The target is 3-oxoacyl-[acyl-carrier protein] reductase from the Fusarium oxysporum species complex.

Target sequence: MSERSNALFPGVALVTGAASGIGRQVAISFAIEGCRRLALFDKDSTGLNDTKATIKTTSGDANPDVFIRHVDNLDTYEVSRNMELAIKHFGRIDYAVNCAGIYGPTKQSHEVTPEEFDHVINTNFRGLWLFTREELKYMTSQDVGVTHDGRPGFRGSIVNVGSNLGLVGKPKTPVYSASKAAIISLTRSDAIDYAKDQIRVNCVCPGVIE

Starting minibinder: MRMKIEVVSQDQNDNVEESEFEVKAEKVEEAIKKFVRLALDGYEDTFEEIKEEMKKIIKEVEES

Backbone model:
Amino acid sequence: MSERSNALFPGVALVTGAASGIGRQVAISFAIEGCRRLALFDKDSTGLNDTKATIKTTSGDANPDVFIRHVDNLDTYEVSRNMELAIKHFGRIDYAVNCAGIYGPTKQSHEVTPEEFDHVINTNFRGLWLFTREELKYMTSQDVGVTHDGRPGFRGSIVNVGSNLGLVGKPKTPVYSASKAAIISLTRSDAIDYAKDQIRVNCVCPGVIE
Amino acid sequence: MRMKIEVVSQDQNDNVEESEFEVKAEKVEEAIKKFVRLALDGYEDTFEEIKEEMKKIIKEVEES
């Protein structure tokens, strides 16, 4: 096992869902671990500003470049345009963490409206896919990244945040669970397809303990 | 109260595996951010190494 150092992330990090929850904590963790270039995306501008302020306070003299963008992940054009702006600002994206999502209704399948269904699927799965699609587009065209210790890097690395409910069942969560299972399946397919491009794709699935 | 974290990870041979870990509920977010960091590092080569590092992370966050 390799040793961890304070400068593990010399490249550019992108975090979606960064205004709150896991995404916010991941963004802060990048800065603590030495990442100096971060692109943070969320539809909640206030939460993004709070995350950026926390990073600046926590980072002391390091003064990382934190590029925040309001992005509604339901909007294909907003996702592509703001990804382009992040690439124009930093030149590349080395690490991407896709965290945006909603739980949706707690109901049996026949009680969920098609509108509620669409909202959950489009937010959790389609929105994540839009970000992953853009991340992969730029990662496949960029050079292998630098590492903190000179070892060979990757052309890119993506983590999708799924859910334990994408792997096991829970009552009254059919649409949420399906959306998270879709993320896991997408992760597997992309991991296979992009390995040849030196891009890693992984999924972390937080769970609820019974 | 304990919670589960499940990880779908790719190793250096492009195989994909699912692993499961338990953690104290109040430490879940700290563990998740460290697991994300590990997955993004690209440094770990085999499923065994990935699993061992995640176990160390769980121990570390629960002892802090």

All structures and outcomes here are computed predictions, not measurements, and real binding may differ.

Round 1 applies E6T, S9T and Q10Y to the first strand of the starting binder, the initial baseline. E6 hydrogen-bonds to target N164, S9 grazes target N202, and Q10 hydrogen-bonds to the target backbone at A191 and V201. The variant is predicted to bind about as well as the baseline, which stands. T6 keeps the same partners, while Y10 lies against target T187, R188 and A191, perhaps offsetting the lost hydrogen bonds.

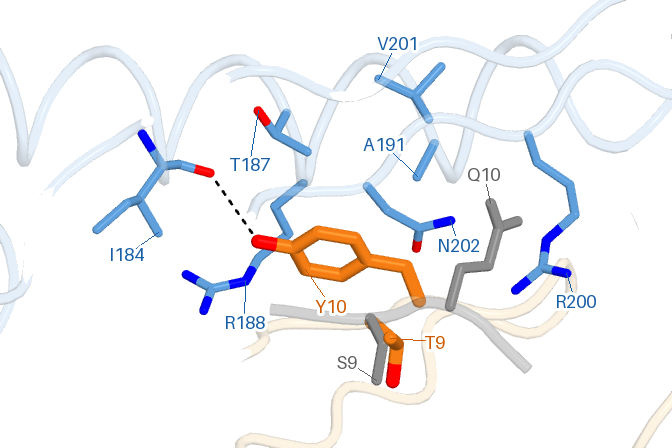
Q10Y and S9T near target R188, A191 and N202, with old side chains gray, new ones orange and target residues blue. Each close-up shows one of several predicted models, with close polar atoms joined by dashes; a bond that most other predictions lack is treated as absent in the text.

Round 2 tests Y43P in a binder loop, where the tyrosine only brushes target R151. The computed verdict is neutral, and the baseline stays. The proline cannot be placed reliably, so its contacts offer no explanation.

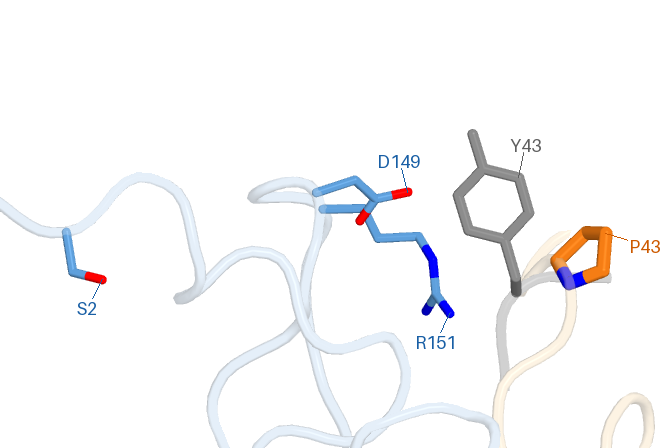
Y43P near target D149 and R151.

Round 3 makes R37M in the binder's first helix, where the arginine touches target F9 and forms a salt bridge with target E33. The predicted effect is strongly favorable, and R37M joins the baseline. M37 rests against target F9, S29 and F30, suggesting that this aromatic patch suits a flexible nonpolar side chain better than a charged one.

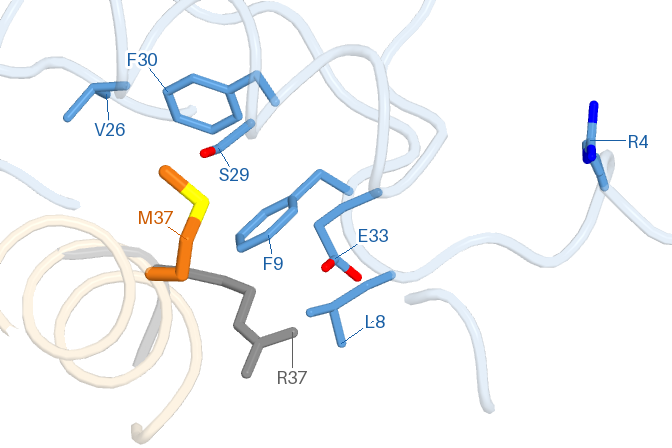
R37M near target F9, S29, F30 and E33.

Round 4 pairs E6T with A39L. In this baseline, E6 contacts target L167 and C205, and A39 touches target N202. The prediction points to a large gain in affinity, and both mutations are kept. T6 adds a hydrogen bond to target N164, L39 stays against target N202, and binder D41 and Y43 gain hydrogen bonds to target H148 and R200, respectively. Threonine suits strands and leucine offers more surface, but neither contribution is isolated.

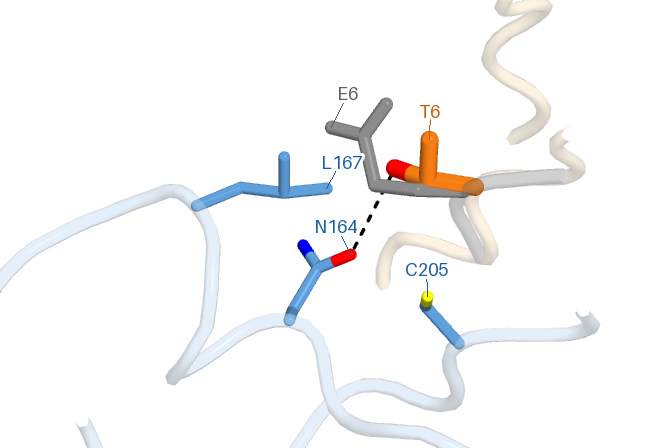
E6T near target N164, L167 and C205.

Round 5 combines Q10S and Y43M. Q10 hydrogen-bonds to target A191, R200 and N202, while Y43 contacts target F154 and R200. The binder is modelled as holding the target less firmly, so neither is kept. S10 makes only faint contact, and M43 reaches target Y95, V97, S157 and V159 as the binder shifts. Either the lost bonds or the displacement could be responsible.

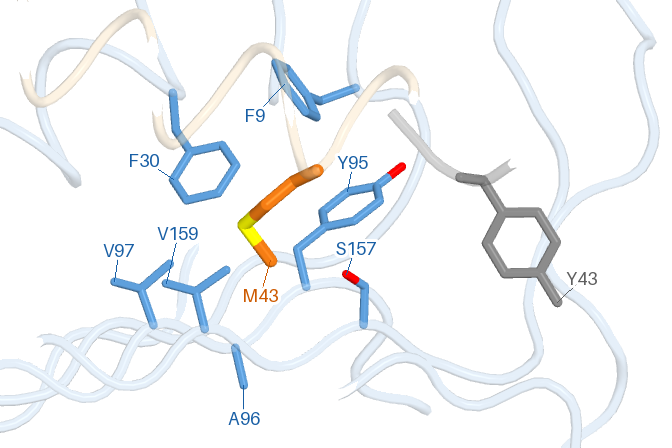
Y43M near target Y95, V97 and V159, with the old binder overlaid on the new pose.

Round 6 tests S9T, Q10Y and Y43K. S9 skims target N202, Q10 bonds to target A191, R200 and N202, and Y43 leans on target F154. The predicted hold is neither tighter nor looser, leaving the baseline unchanged. T9 meets target N202, and K43 meets target R151. Y10 covers target T187, R188 and A191 and keeps its backbone bond to target N202, which may explain why it is tolerated.

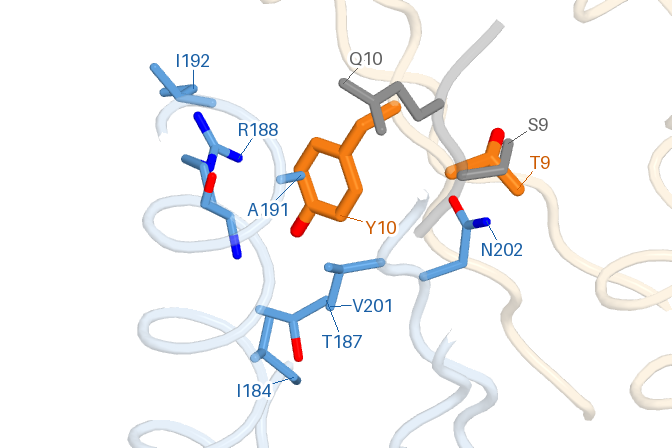
Q10Y and S9T near target T187, R188, A191 and N202.

Round 7 introduces M3I, V8I and G42S. M3 touches target G207, V208 and I209, V8 touches target R188 and pairs with the target backbone at C203, and the G42 backbone bonds to target R200. This variant is predicted to be a stronger binder and becomes the baseline. I3 and S42 lose contacts, whereas I8 adds side-chain contact with target I184 and C203. Fuller packing there is a plausible cause, though the three mutations are not separated.

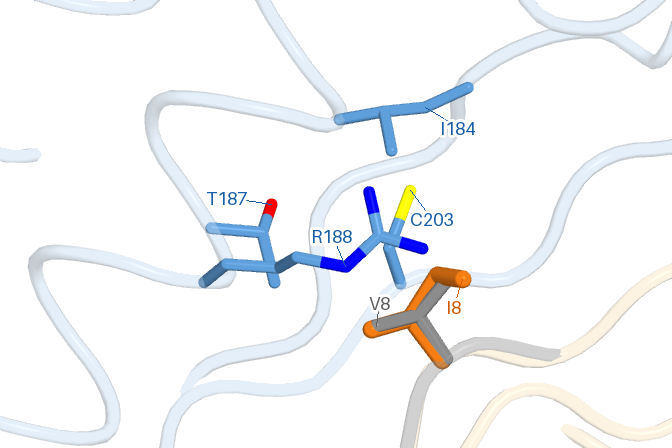
V8I near target I184, R188 and C203.

Round 8 makes E29T in the first helix, where the glutamate touches target I209. The modelled verdict on binding is neutral, and the mutation is set aside. T29 contacts target Q25 instead, apparently an even exchange.

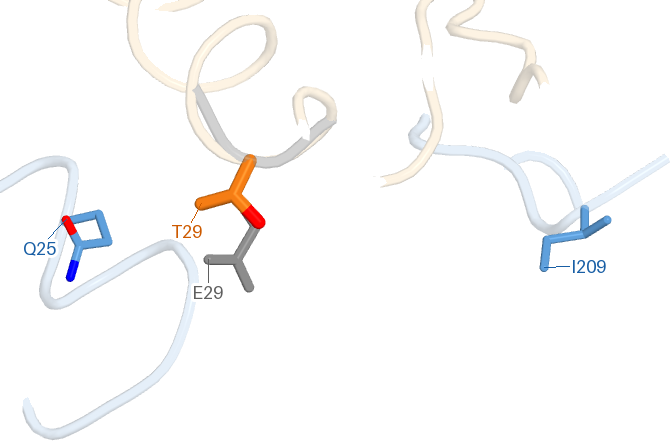
E29T near target Q25 and I209.

Round 9 tests L39F, replacing the leucine that sits against target N202. The computed effect is unfavorable, so leucine remains. F39 reaches target V159 and V204 as well as N202, but binder L40 loses its backbone hydrogen bond to target S157. The ring may be too bulky to fit without disturbing its neighbor.

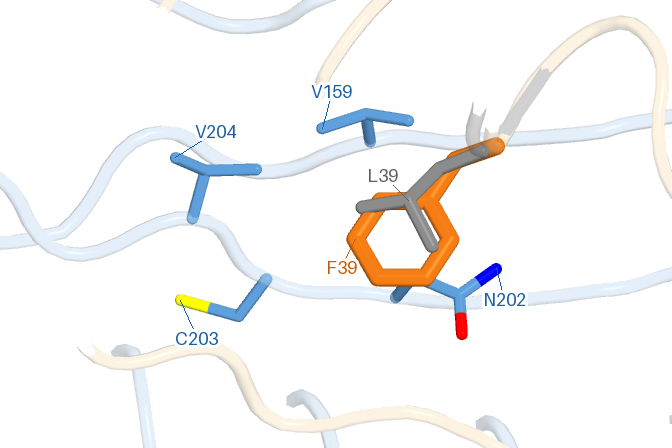
L39F near target V159, N202 and V204.

Round 10 combines L39Q and Y43K. L39 touches target N202, and Y43 lies against target F154, Q198 and R200. A loss in affinity is expected, and the baseline stands. Q39 contacts target N202 and V204, K43 finds no lasting partner, and binder T6 loses its bond to target N164. Because Y43K was tolerated in round 6, a polar residue at binder position 39 is the likelier cause, although the backgrounds differ.

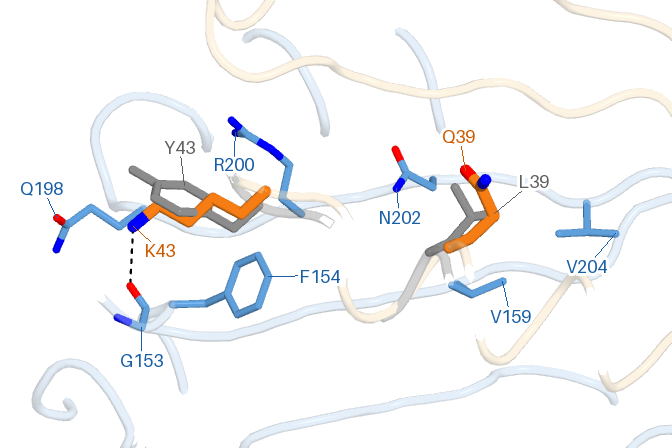
Y43K and L39Q near target F154, R200, N202 and V204.

Round 11 applies V7L, Q10R and Y43I. V7 grazes target C203, Q10 bonds to target A191 and N202, and Y43 touches target F154, Q198 and R200. The binder is predicted to hold the target far less firmly, and all three are dropped. L7 touches target N202, while R10 lacks the backbone bond to it. I43 moves onto target F9, F30, Y95 and V159, and the binder shifts. Binder L40 occupies that patch in the baseline, so the two may compete.

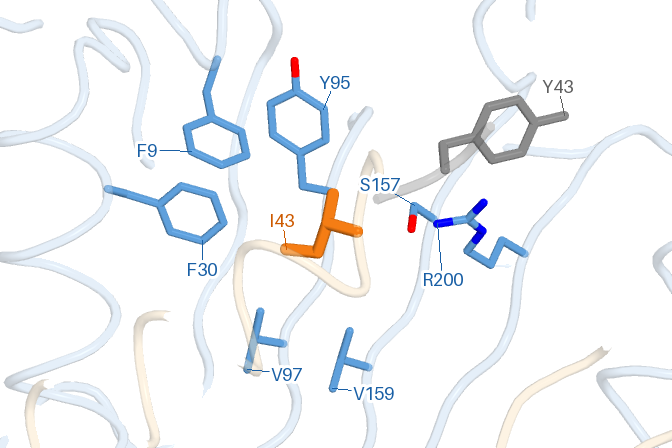
Y43I near target F9, F30, Y95 and V159, with the old binder overlaid on the new pose.

Round 12 makes K33A, where the lysine lightly touches target Q25, V26 and S29. The computed hold is about the same, and lysine is retained. A33 sits against target Q25 and V26, suggesting that the long charged side chain adds little.

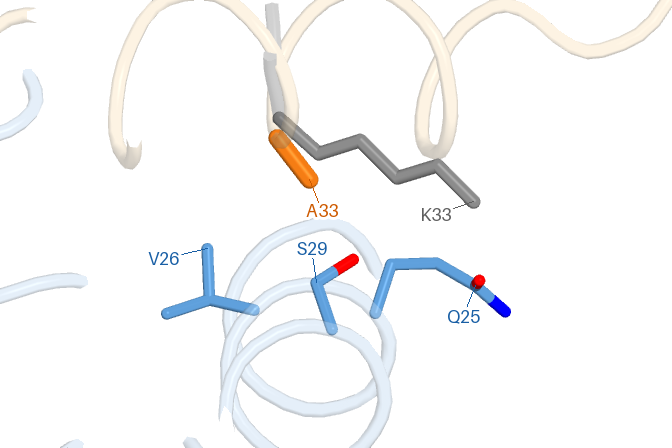
K33A near target Q25, V26 and S29.

Round 13 pairs I8V with Y43R. I8 contacts target I184, R188 and C203, and Y43 contacts target F154, Q198 and R200. The variant is a weaker predicted binder than the baseline and is not kept. V8 gives up side-chain contact with target I184 and C203. R43 hydrogen-bonds to target H148 but lies near the positive charges of target R4 and R151. Lost packing and repulsion may both contribute.

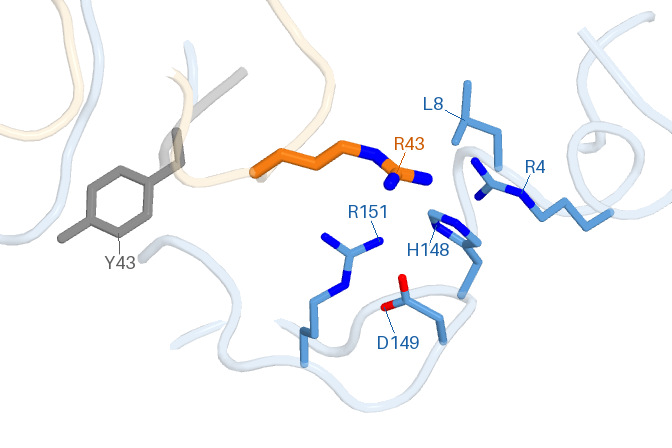
Y43R near target R4, H148 and R151, with the old binder overlaid on the new pose.

Round 14 tests D41Q and Y43M. D41 has a hydrogen bond to target H148 and a salt bridge to target R151, while Y43 rests on target F154, Q198 and R200. The predicted verdict is strongly unfavorable, so the baseline stays. Q41 has no stable contact, and M43 enters the patch around target Y95, V97 and V159. The binder shifts, as in rounds 5 and 11, suggesting that methionine or isoleucine here pulls it out of place. The lost salt bridge may add to the cost.

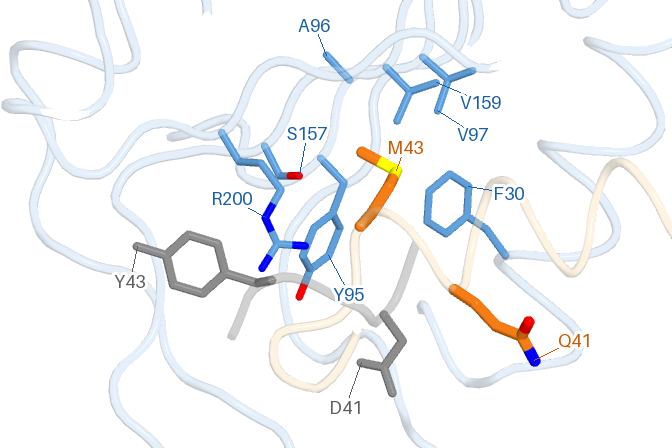
Y43M and D41Q near target Y95, V97 and V159, with the old binder overlaid on the new pose.

Round 15 combines T6K and Q10K. T6 hydrogen-bonds to target N164, and Q10 to target A191 and N202. The modelled effect is strongly unfavorable, and neither is kept. Both lysines touch the target but lose these bonds, and binder D14 loses its salt bridge with target R200. Long positive side chains probably disrupt this polar network, though their shares are unknown.

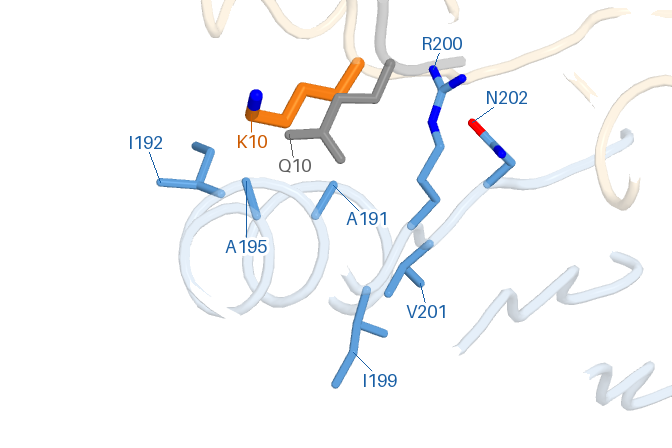
Q10K near target A191, A195, R200 and N202.

The best design overall is the round 7 variant, carrying M3I, E6T, V8I, R37M, A39L and G42S. It is predicted to bind far better than the start, with a confidently modelled interface.

Final sequence: MRIKITVISQDQNDNVEESEFEVKAEKVEEAIKKFVMLLLDSYEDTFEEIKEEMKKIIKEVEES

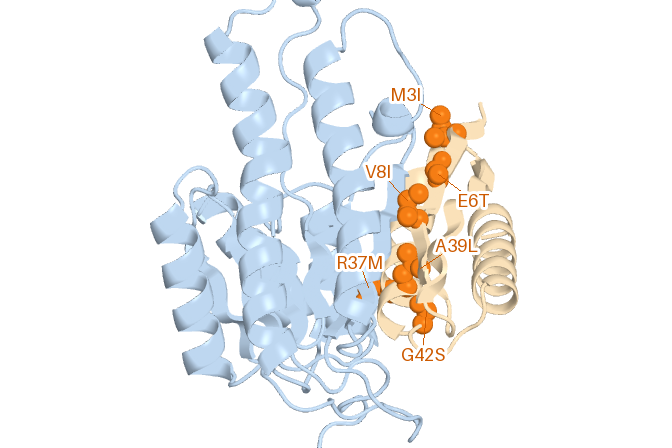
The final complex, with the target pale blue, the binder pale orange and side chains that differ from the start as orange spheres.

The predictions favor a binder strand that pairs with the target backbone at C203, C205 and G207. Along it, they favor threonine at position 6 beside target N164, isoleucine at 8 against target I184, and glutamine or tyrosine at 10, both of which preserve the backbone bond to target N202. On the binder helix, nonpolar I32, V36, M37 and L40 cover the surface that includes target F9, I22, F30, V97 and V159, with methionine at 37 the clearest single gain and leucine preferred at 39. Acidic binder residues D14, E18 and D41 complement target R200, R188 and R151, respectively, while binder positions 29 and 33 tolerate smaller side chains.

The predictions disfavor arginine at binder position 37 and phenylalanine at 39. On the less certain evidence of combined mutations, they also disfavor lysine at 6, serine or a positive charge at 10, glutamine at 39 or 41, and methionine, isoleucine or arginine at 43.